# Designing an antibody Fv against a RAMA domain-containing protein

Target, a RAMA domain-containing protein from Alphaproteobacteria: MLYSPNRRWRAKVRADGTLITDDFKGSIHQVGAHVQGAPACNGWQFWCVNVEGRLVPIDFLRQKLRAGMN

Starting Fv, its heavy (HC) and light (LC) chains each numbered sequentially: VH: EVQLVESGPALVKPTQTLTLTCSFSGFSLSTTGMGVSWIRQPPGKALEWLALIQYFRGKDYITYSSSLKTRLTISKDTSKSQVVLTMTNMDPVDTATYYCARFYQGRFPGNGYFDLWGRGTLVTVSS VL: QPVLTQPPSASGTPGQRVTISCSGSSSDFGDDSVSWYQQVPGTAPKLLIYGNSNRASGVPDRFSGSKSATSASLAISGLQSEDEADYYCAAIGYGYEVTAVFGGGTKLTVL

Backbone model:
């Protein structure tokens, strides 16, 4: 489960590394832009994982996220 | 028919500010994912993207080439169907053909392209 | 800054298939969409391919595009003398804002 920085939006991670919300599926960039109603989004900086109550941008976990998306 | 036409001075002196106008017809900058971009091409050299103004879901988004950002301003006048580019502190290396082009990305973020181009206008920067 | 690298030139004879490459320097290039433009000398660029592989309206089916995680390719089959032009790839950046970058261009000569 990934969260926006303000926890307003959340998305499930699919096995192929794409994200899905209730109404949209796509890359981390596309889903990030979609939930914000914006034309673009750097999904590596926008989406966060919850680590013991603290949100951490997935950019810090990029290699693990790419390798462990299953 | 969709058209874009660039207008502005053919000759600019170093340090002056360049103002270019893109007059367009046949589309609206109130369609989500629709915009106008400026691209330049020095004689015999590659295309260089300068700026974009795009309408997306009720807002305008403006972006600039990072290397030229401090010198560029893009704006629109919807009542005249025009997009205006201003570039400050012109230098002889800024001599180029300046194009305006229609940008479209549709509903998918990051899928943009330039589907229609004006004929271009040559701007020479010389003493 | 992302860079798109193209060979500066390519050549072929009429009827041949020619491929022009476009390589992205960014690790995120795999998520970019690529478009291709033809510029006949003395004219404005014209859209050939968008969304990696879709032909623009009026573009002959001998033009095709493809993309991998690290590169994109424009292929021209059945090469004709009127295909002699400069060819540019372009990609849209996904940063906090929409940005674009063009490749350096490839001059195609028909021998």
């Amino acid at each position: 489960m990934l969260y926006s920085p303000n926890r307003r939006w959340r998305a499930k991670v699919r096995a192929d590394g794409t994200l899905i919300t209730d109404d949209f599926k796509g890359s981390i960039h596309q889903v990030g832009a979609h939930v914000q109603g914006a034309p673009a989004c750097n999904g590596w900086q926008f989406w966060c994982v919850n680590v013991e109550g603290r949100l951490v941008p997935i950019d810090f976990l990029r290699q693990k996220l790419r390798a462990g998306m299953n | 028919e969709v058209q874009l036409v660039e207008s502005g001075p053919a000759l600019v002196k170093p340090t002056q500010t360049l103002t270019l106008t893109c007059s367009f017809s046949g589309f609206s900058l109130s369609t989500t994912g629709m915009g106008v971009s400026w691209i330049r091409q020095p004689p015999g050299k590659a295309l260089e993207w300068l700026a974009l103004i795009q309408y997306f879901r009720g807002k305008d988004y403006i972006t600039y080439s990072s290397s030229l950002k401090t010198r560029l301003t893009i704006s629109k006048d919807t009542s005249k169907s025009q997009v205006v580019l201003t570039m400050t502190n012109m230098d002889p290396v800024d001599t180029a053909t300046y194009y305006c082009a229609r940008f479209y990305q549709g509903r998918f973020p990051g899928n943009g392209y330039f589907d229609l181009w004006g004929r271009g206008t040559l701007v020479t920067v010389s003493s | 800054q992302p860079v798109l690298t193209q060979p500066p030139s390519a050549s072929g004879t009429p009827g041949q298939r020619v491929t022009i490459s476009c390589s992205g320097s960014s690790s995120d290039f795999g998520d970019d969409s690529v478009s291709w433009y033809q510029q006949v000398p003395g004219t404005a660029p014209k859209l050939l391919i968008y969304g990696n592989s879709n032909r623009a309206s009026g573009v002959p089916d001998r033009f095709s595009g493809s993309k991998s995680a690290t590169s994109a390719s424009l292929a021209i089959s059945g090469l004709q003398s009127e295909d002699e032009a400069d060819y540019y790839c372009a990609a849209i950046g996904y940063g906090y804002e929409v940005t674009a970058v063009f490749g350096g261009g490839t001059k195609l000569t028909v021998l």

All structures and binding effects described here are computed predictions, not laboratory measurements.

## CDR-H2 and its neighbouring loops

Step 1. Is predicted binding worse after HC R57Y + LC G95P, in CDR-H2 and CDR-L3? The baseline, for now the starting design, has no reliable pose from which to read contacts.

Prediction: No, it binds about the same, and the baseline stays. Adding an aromatic ring and a rigid proline leaves the docking uncertain.

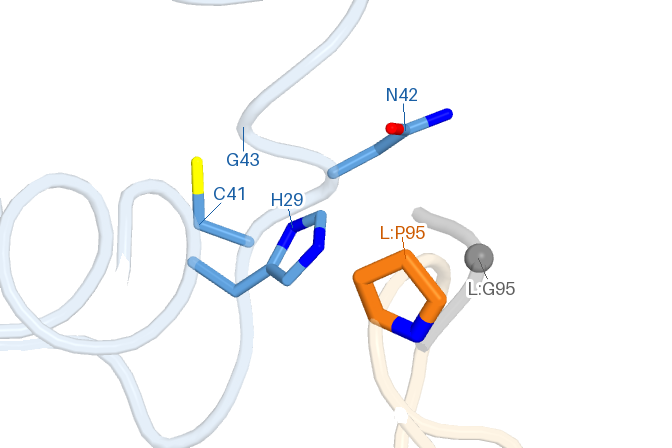
LC G95P near target H29 and C41–G43, with the old binder overlaid on the new pose (old side chain gray, new orange, target residues blue). Only one of the repeated predictions is pictured each time, with dashes for its possible hydrogen bonds; the text follows the consensus of the predictions, so the two can differ.

Step 2. Does HC Q54Y + HC P109F improve predicted binding? Neither old residue, in CDR-H2 and CDR-H3 respectively, has assignable contacts.

Prediction: No, it makes binding worse, so both are discarded. The two added rings yield no dependable pose that could explain why.

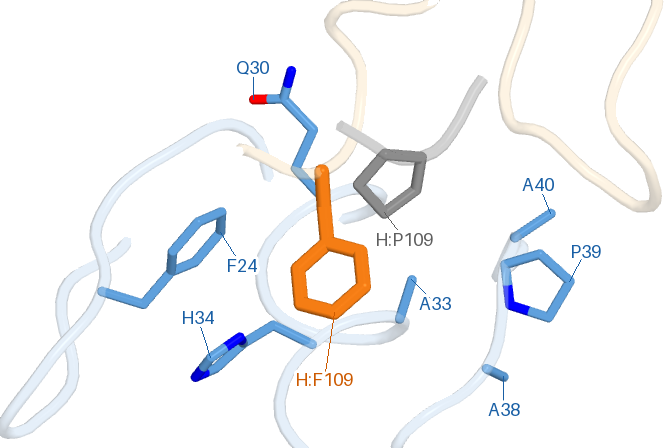
HC P109F near target F24, Q30, H34 and P39.

Step 3. What would you expect from HC F56L + HC R57E, at adjacent CDR-H2 positions whose contacts are unknown?

Prediction: Expect weaker binding, likely, and no change of baseline. A ring is removed and a charge reversed, but with the placement still unresolved, neither can be blamed.

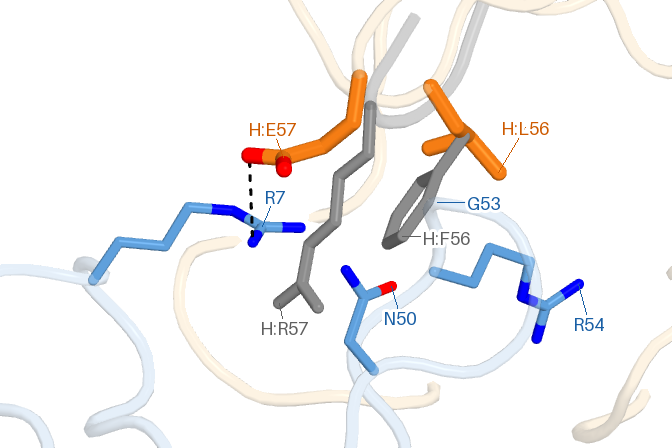
HC F56L + HC R57E near target R7, N50, G53 and R54, with the old binder overlaid on the new pose.

Step 4. Does HC Y61L + HC F108W + LC Y94F + LC G95F hurt predicted binding? These CDR-H2, CDR-H3 and CDR-L3 residues have no established target partners.

Prediction: Yes, it hurts, and the set is dropped. This more hydrophobic surface also docks ambiguously, leaving the cause open.

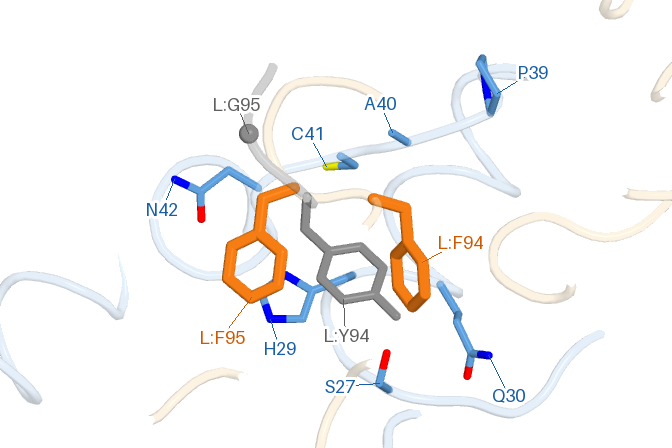
LC Y94F + LC G95F near target H29, Q30 and P39–N42.

Step 5. Is predicted binding worse after HC F56Y + LC D31Y, in CDR-H2 and CDR-L1? Contacts for both old residues are undetermined.

Prediction: No, it binds better and becomes the baseline. A defined pose emerges, with HC Y56 against target G37, A38 and P39, small loop residues that plausibly leave room for a flat ring. LC Y31 makes no consistent contact, but because the replacements arrive together, neither earns sole credit.

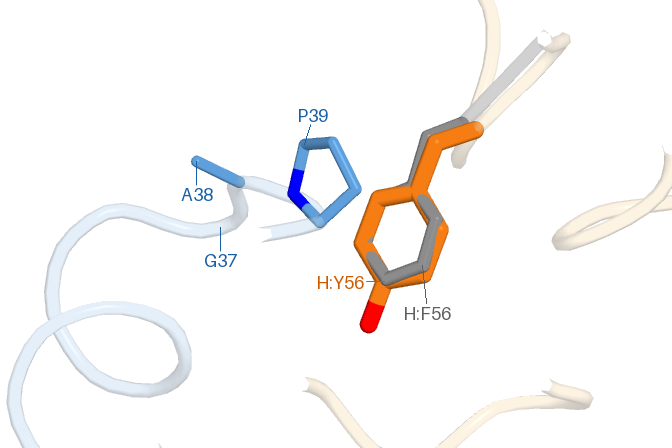
HC F56Y near target G37, A38 and P39.

## Along the target's G37–N42 loop

Step 6. Does HC Y56R + LC Y94F improve predicted binding? HC Y56 covers target G37–P39, while LC Y94 touches target H29, C41 and N42 and makes a backbone hydrogen bond to N42.

Prediction: No, it makes binding far worse, and the baseline holds. The pose becomes unreliable. A flexible, charged arginine may fit the uncharged patch poorly, though losing the LC Y94 hydroxyl could also matter.

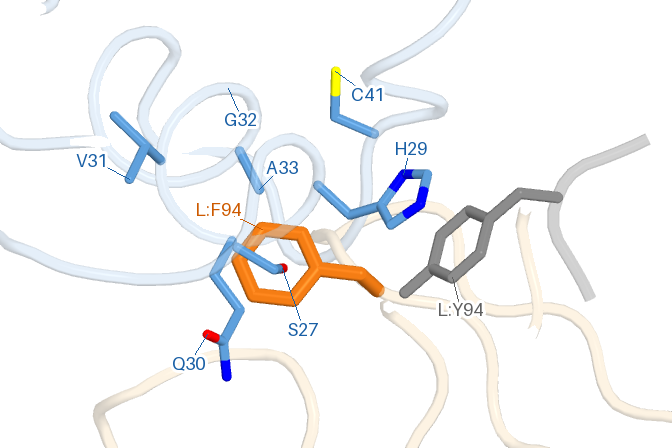
LC Y94F near target S27, H29, Q30 and C41, with the variant overlaid on the earlier pose.

Step 7. What would you expect from HC Q105D + LC D28N + LC A56P + LC Y96G? HC Q105 (CDR-H3) touches target P39 and hydrogen-bonds to its backbone, and LC D28 (CDR-L1) forms a salt bridge with target R62. LC A56 (CDR-L2) has no regular partner, and LC Y96 (CDR-L3) grazes target Q45.

Prediction: Expect roughly unchanged binding, so none is kept. HC D105, LC N28 and LC P56 make no lasting contacts, while LC G96 forms a backbone-to-backbone hydrogen bond with target C41. The pose shifts, bringing HC R57, F108 and P109 onto target G37, H34 and P39 respectively, while HC Q54 and LC D32 lose contacts. Gains and losses may cancel.

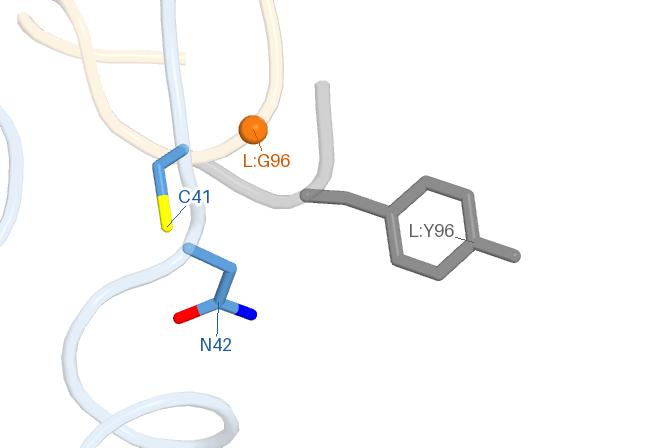
LC Y96G near target C41 and N42, with the old binder overlaid on the new pose.

Step 8. Does HC Y61R + LC Y94N hurt predicted binding? HC Y61 rests on target P39, and LC Y94 on target H29, C41 and N42.

Prediction: Yes, it hurts greatly and is rejected. No trustworthy pose remains. Aromatic rings pack well against proline, so losing HC Y61 is a plausible cause, but two tyrosines go at once.

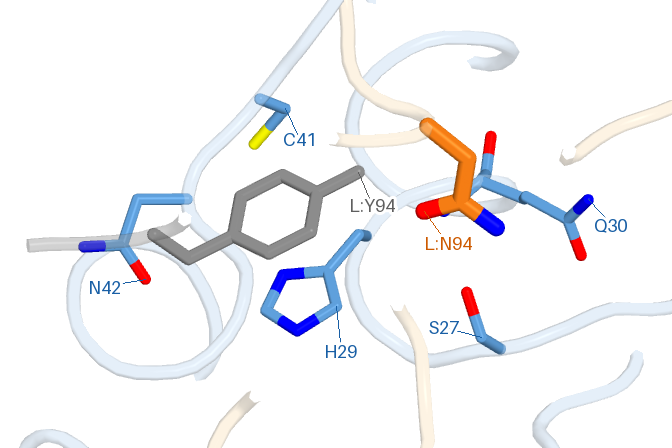
LC Y94N near target H29, Q30, C41 and N42, with the variant overlaid on the earlier pose.

Step 9. Is predicted binding worse after HC Y56P + LC V98A? HC Y56 lies along target G37–P39, and LC V98, in CDR-L3, touches target N42.

Prediction: Yes, it binds far worse, and the baseline stands. The binder loses its clear placement. Proline removes the aromatic face and may distort CDR-H2, while alanine offers less packing surface than valine.

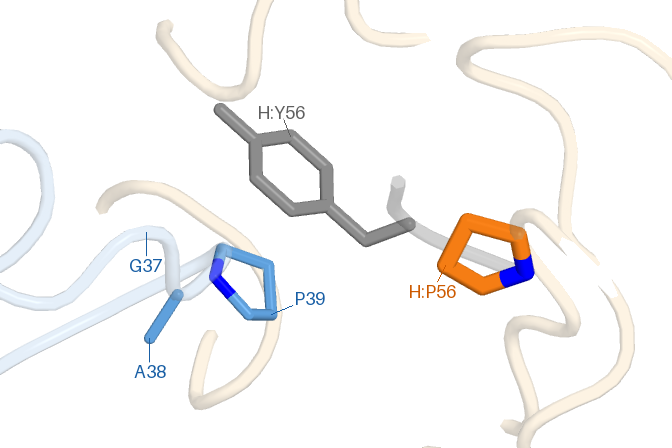
HC Y56P near target G37, A38 and P39, with the variant overlaid on the earlier pose.

Step 10. Does HC Y61R + LC Y94V improve predicted binding? Again, the HC tyrosine meets target P39, and the LC tyrosine meets target H29, C41 and N42.

Prediction: No, it makes binding far worse and is set aside. The docking is again unresolved. Nonpolar valine and polar asparagine fare alike, which casts suspicion on the shared HC Y61R without isolating it.

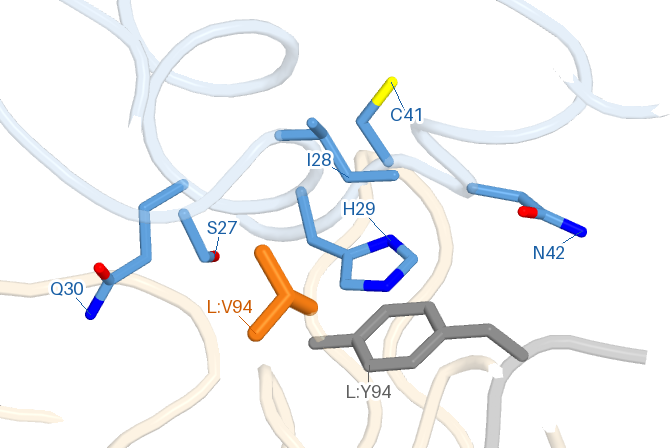
LC Y94V near target S27–Q30, C41 and N42, with the variant overlaid on the earlier pose.

## CDR-L3 beside target H29 and N42

Step 11. What would you expect from LC G95K + LC Y96D? LC G95 makes a backbone hydrogen bond to target N42, and LC Y96 only brushes target Q45.

Prediction: Expect stronger binding, probably, and this becomes the baseline. LC K95 lies against target H29 and N42, and LC D96 also meets N42. As the pose shifts, HC R57, F108 and P109 reach target G37, H34 and Q30 respectively, while HC Q54 and Q105 lose their packing on target P39. The new side chains may suit this polar surface, though neither shows a salt bridge to it.

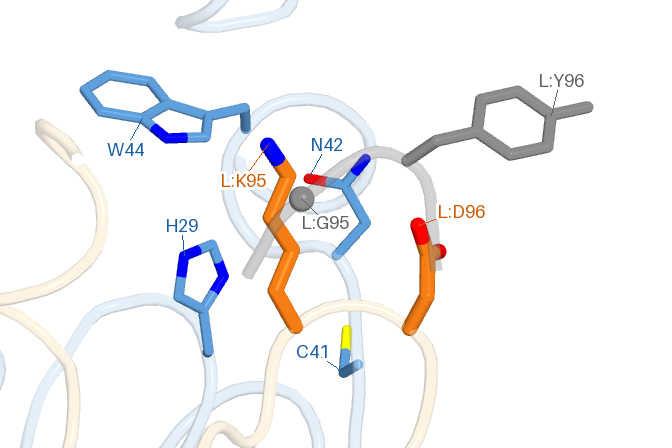
LC G95K + LC Y96D near target H29, C41, N42 and W44, with the old binder overlaid on the new pose.

Step 12. Does HC F108L + LC Y94N hurt predicted binding? HC F108 touches target F24 and H34. LC Y94 now rests on target Q30 and shares a backbone-to-backbone hydrogen bond with target C41.

Prediction: No, binding is essentially unchanged, and the baseline stays. HC L108 retains target F24. LC N94 keeps the C41 bond, touches target A40 and hydrogen-bonds to the target P39 backbone, while HC P109 gains a backbone hydrogen bond to target Q30. These bonds may offset the lost rings. Tolerance of LC Y94N further implicates HC Y61R in step 8, although the baseline differs.

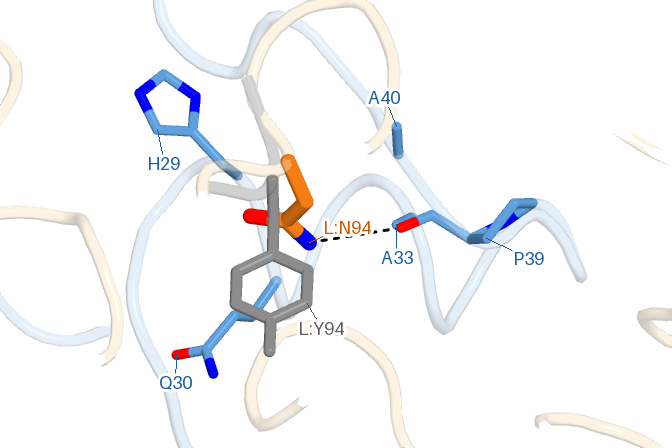
LC Y94N near target H29, Q30, P39 and A40.

Step 13. Is predicted binding worse after HC Q54M + HC Y56F + LC K95S + LC E97S? HC Y56 covers target G37–P39, and LC K95 meets target H29 and N42. HC Q54 and LC E97 merely skim target P39 and A40 respectively.

Prediction: Yes, it binds far worse and is discarded. Yet HC F56 keeps the same partners, HC M54 packs against target P39, and LC S97 still skims target A40. LC S95 touches target H29 and bonds backbone to backbone with target N42, and other hydrogen bonds appear. However, LC Y31 loses the packing it has in this baseline on target S27, H29 and W44. That indirect loss may explain what the local contacts do not.

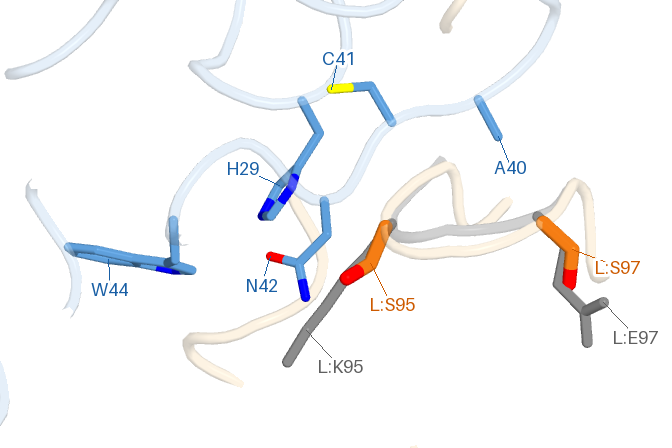
LC K95S + LC E97S near target H29, A40–N42 and W44.

## The heavy-chain loops and CDR-L1

Step 14. Does HC R57M + HC F108H + HC P109F + LC E97S improve predicted binding? HC R57 touches target G37, and LC E97 grazes target A40. HC F108 and P109 both meet target F24 and H34, with P109 also reaching target Q30 and A33.

Prediction: Yes, by a large margin, and all four enter the baseline. HC M57 and LC S97 keep their predecessors' partners, while HC H108 only brushes target D23 and F24, and HC F109 just grazes F24. Elsewhere, HC Q105 regains its packing and hydrogen bond at target P39, and HC R107 gains a backbone hydrogen bond to target H34. A reseated CDR-H3 may explain the gain, but no single replacement can claim it.

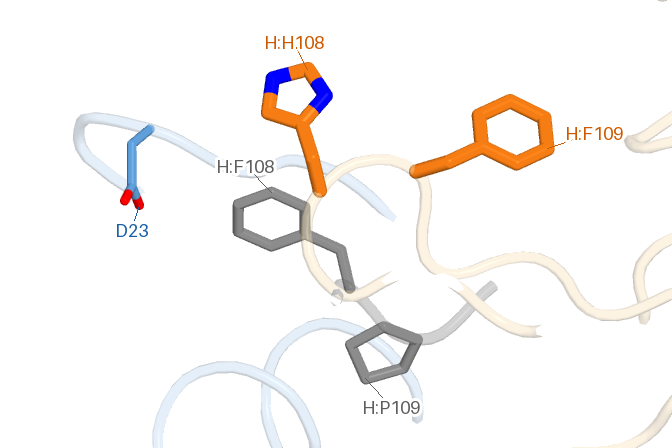
HC F108H + HC P109F near target D23, with the old binder overlaid on the new pose.

Step 15. What would you expect from HC Y56D + LC Y31L? HC Y56 sits on target G37–P39, and LC Y31 on target S27, I28, H29 and W44.

Prediction: Expect far weaker binding, likely, so the baseline remains. The pose is no longer dependable. Aspartate puts a charge against an uncharged patch, and leucine lacks tyrosine's broad face; either or both could be responsible.

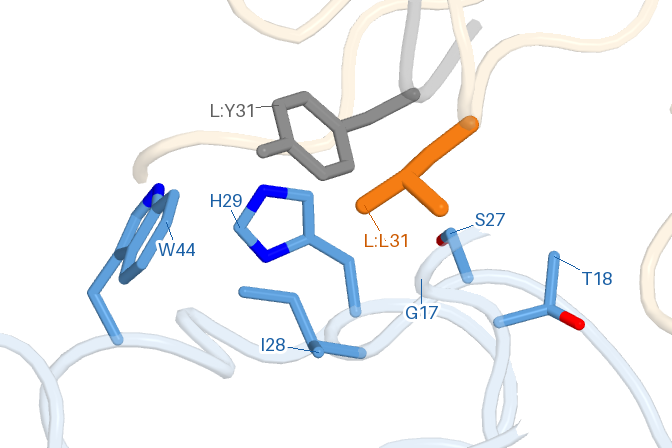
LC Y31L near target S27, I28, H29 and W44, with the variant overlaid on the earlier pose.

## The whole interface

The best design comes from step 14 and is predicted to bind far better than the start, with a confidently modelled interface. It carries HC F56Y + HC R57M + HC F108H + HC P109F + LC D31Y + LC G95K + LC Y96D + LC E97S.

Its sequence: VH: EVQLVESGPALVKPTQTLTLTCSFSGFSLSTTGMGVSWIRQPPGKALEWLALIQYYMGKDYITYSSSLKTRLTISKDTSKSQVVLTMTNMDPVDTATYYCARFYQGRHFGNGYFDLWGRGTLVTVSS VL: QPVLTQPPSASGTPGQRVTISCSGSSSDFGYDSVSWYQQVPGTAPKLLIYGNSNRASGVPDRFSGSKSATSASLAISGLQSEDEADYYCAAIGYKDSVTAVFGGGTKLTVL

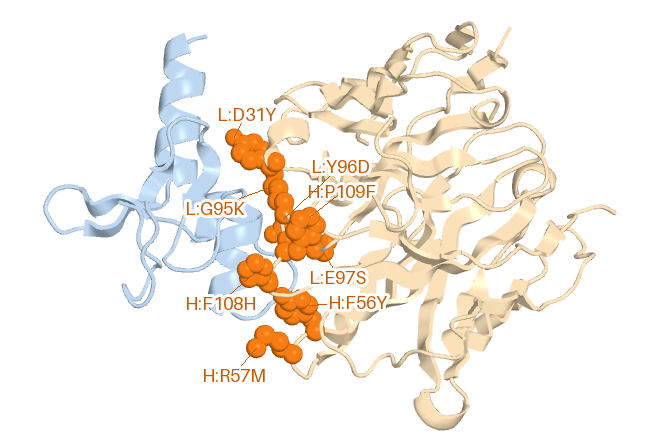
The final complex, with the target pale blue, the binder pale orange and side chains that differ from the start as orange spheres.

The predictions favor covering the target's G37–P39 loop with aromatic and nonpolar side chains: HC Y56 and Y61, supported by HC M57 and LC V98. They also favor an aromatic LC Y31 against target S27–H29 and W44, and polar LC K95 and D96 beside target N42.

Modelled hydrogen bonds complete the interface, linking HC Q105, R107 and N111 to target P39, H34 and Q30 respectively. LC position 94 bonds to target C41 through its backbone, which tyrosine and asparagine can both do.

Since every step combines replacements, the cautions are inferences: avoid charge or proline at HC 56, arginine at HC 61, and changes that remove the LC Y31 ring from the target.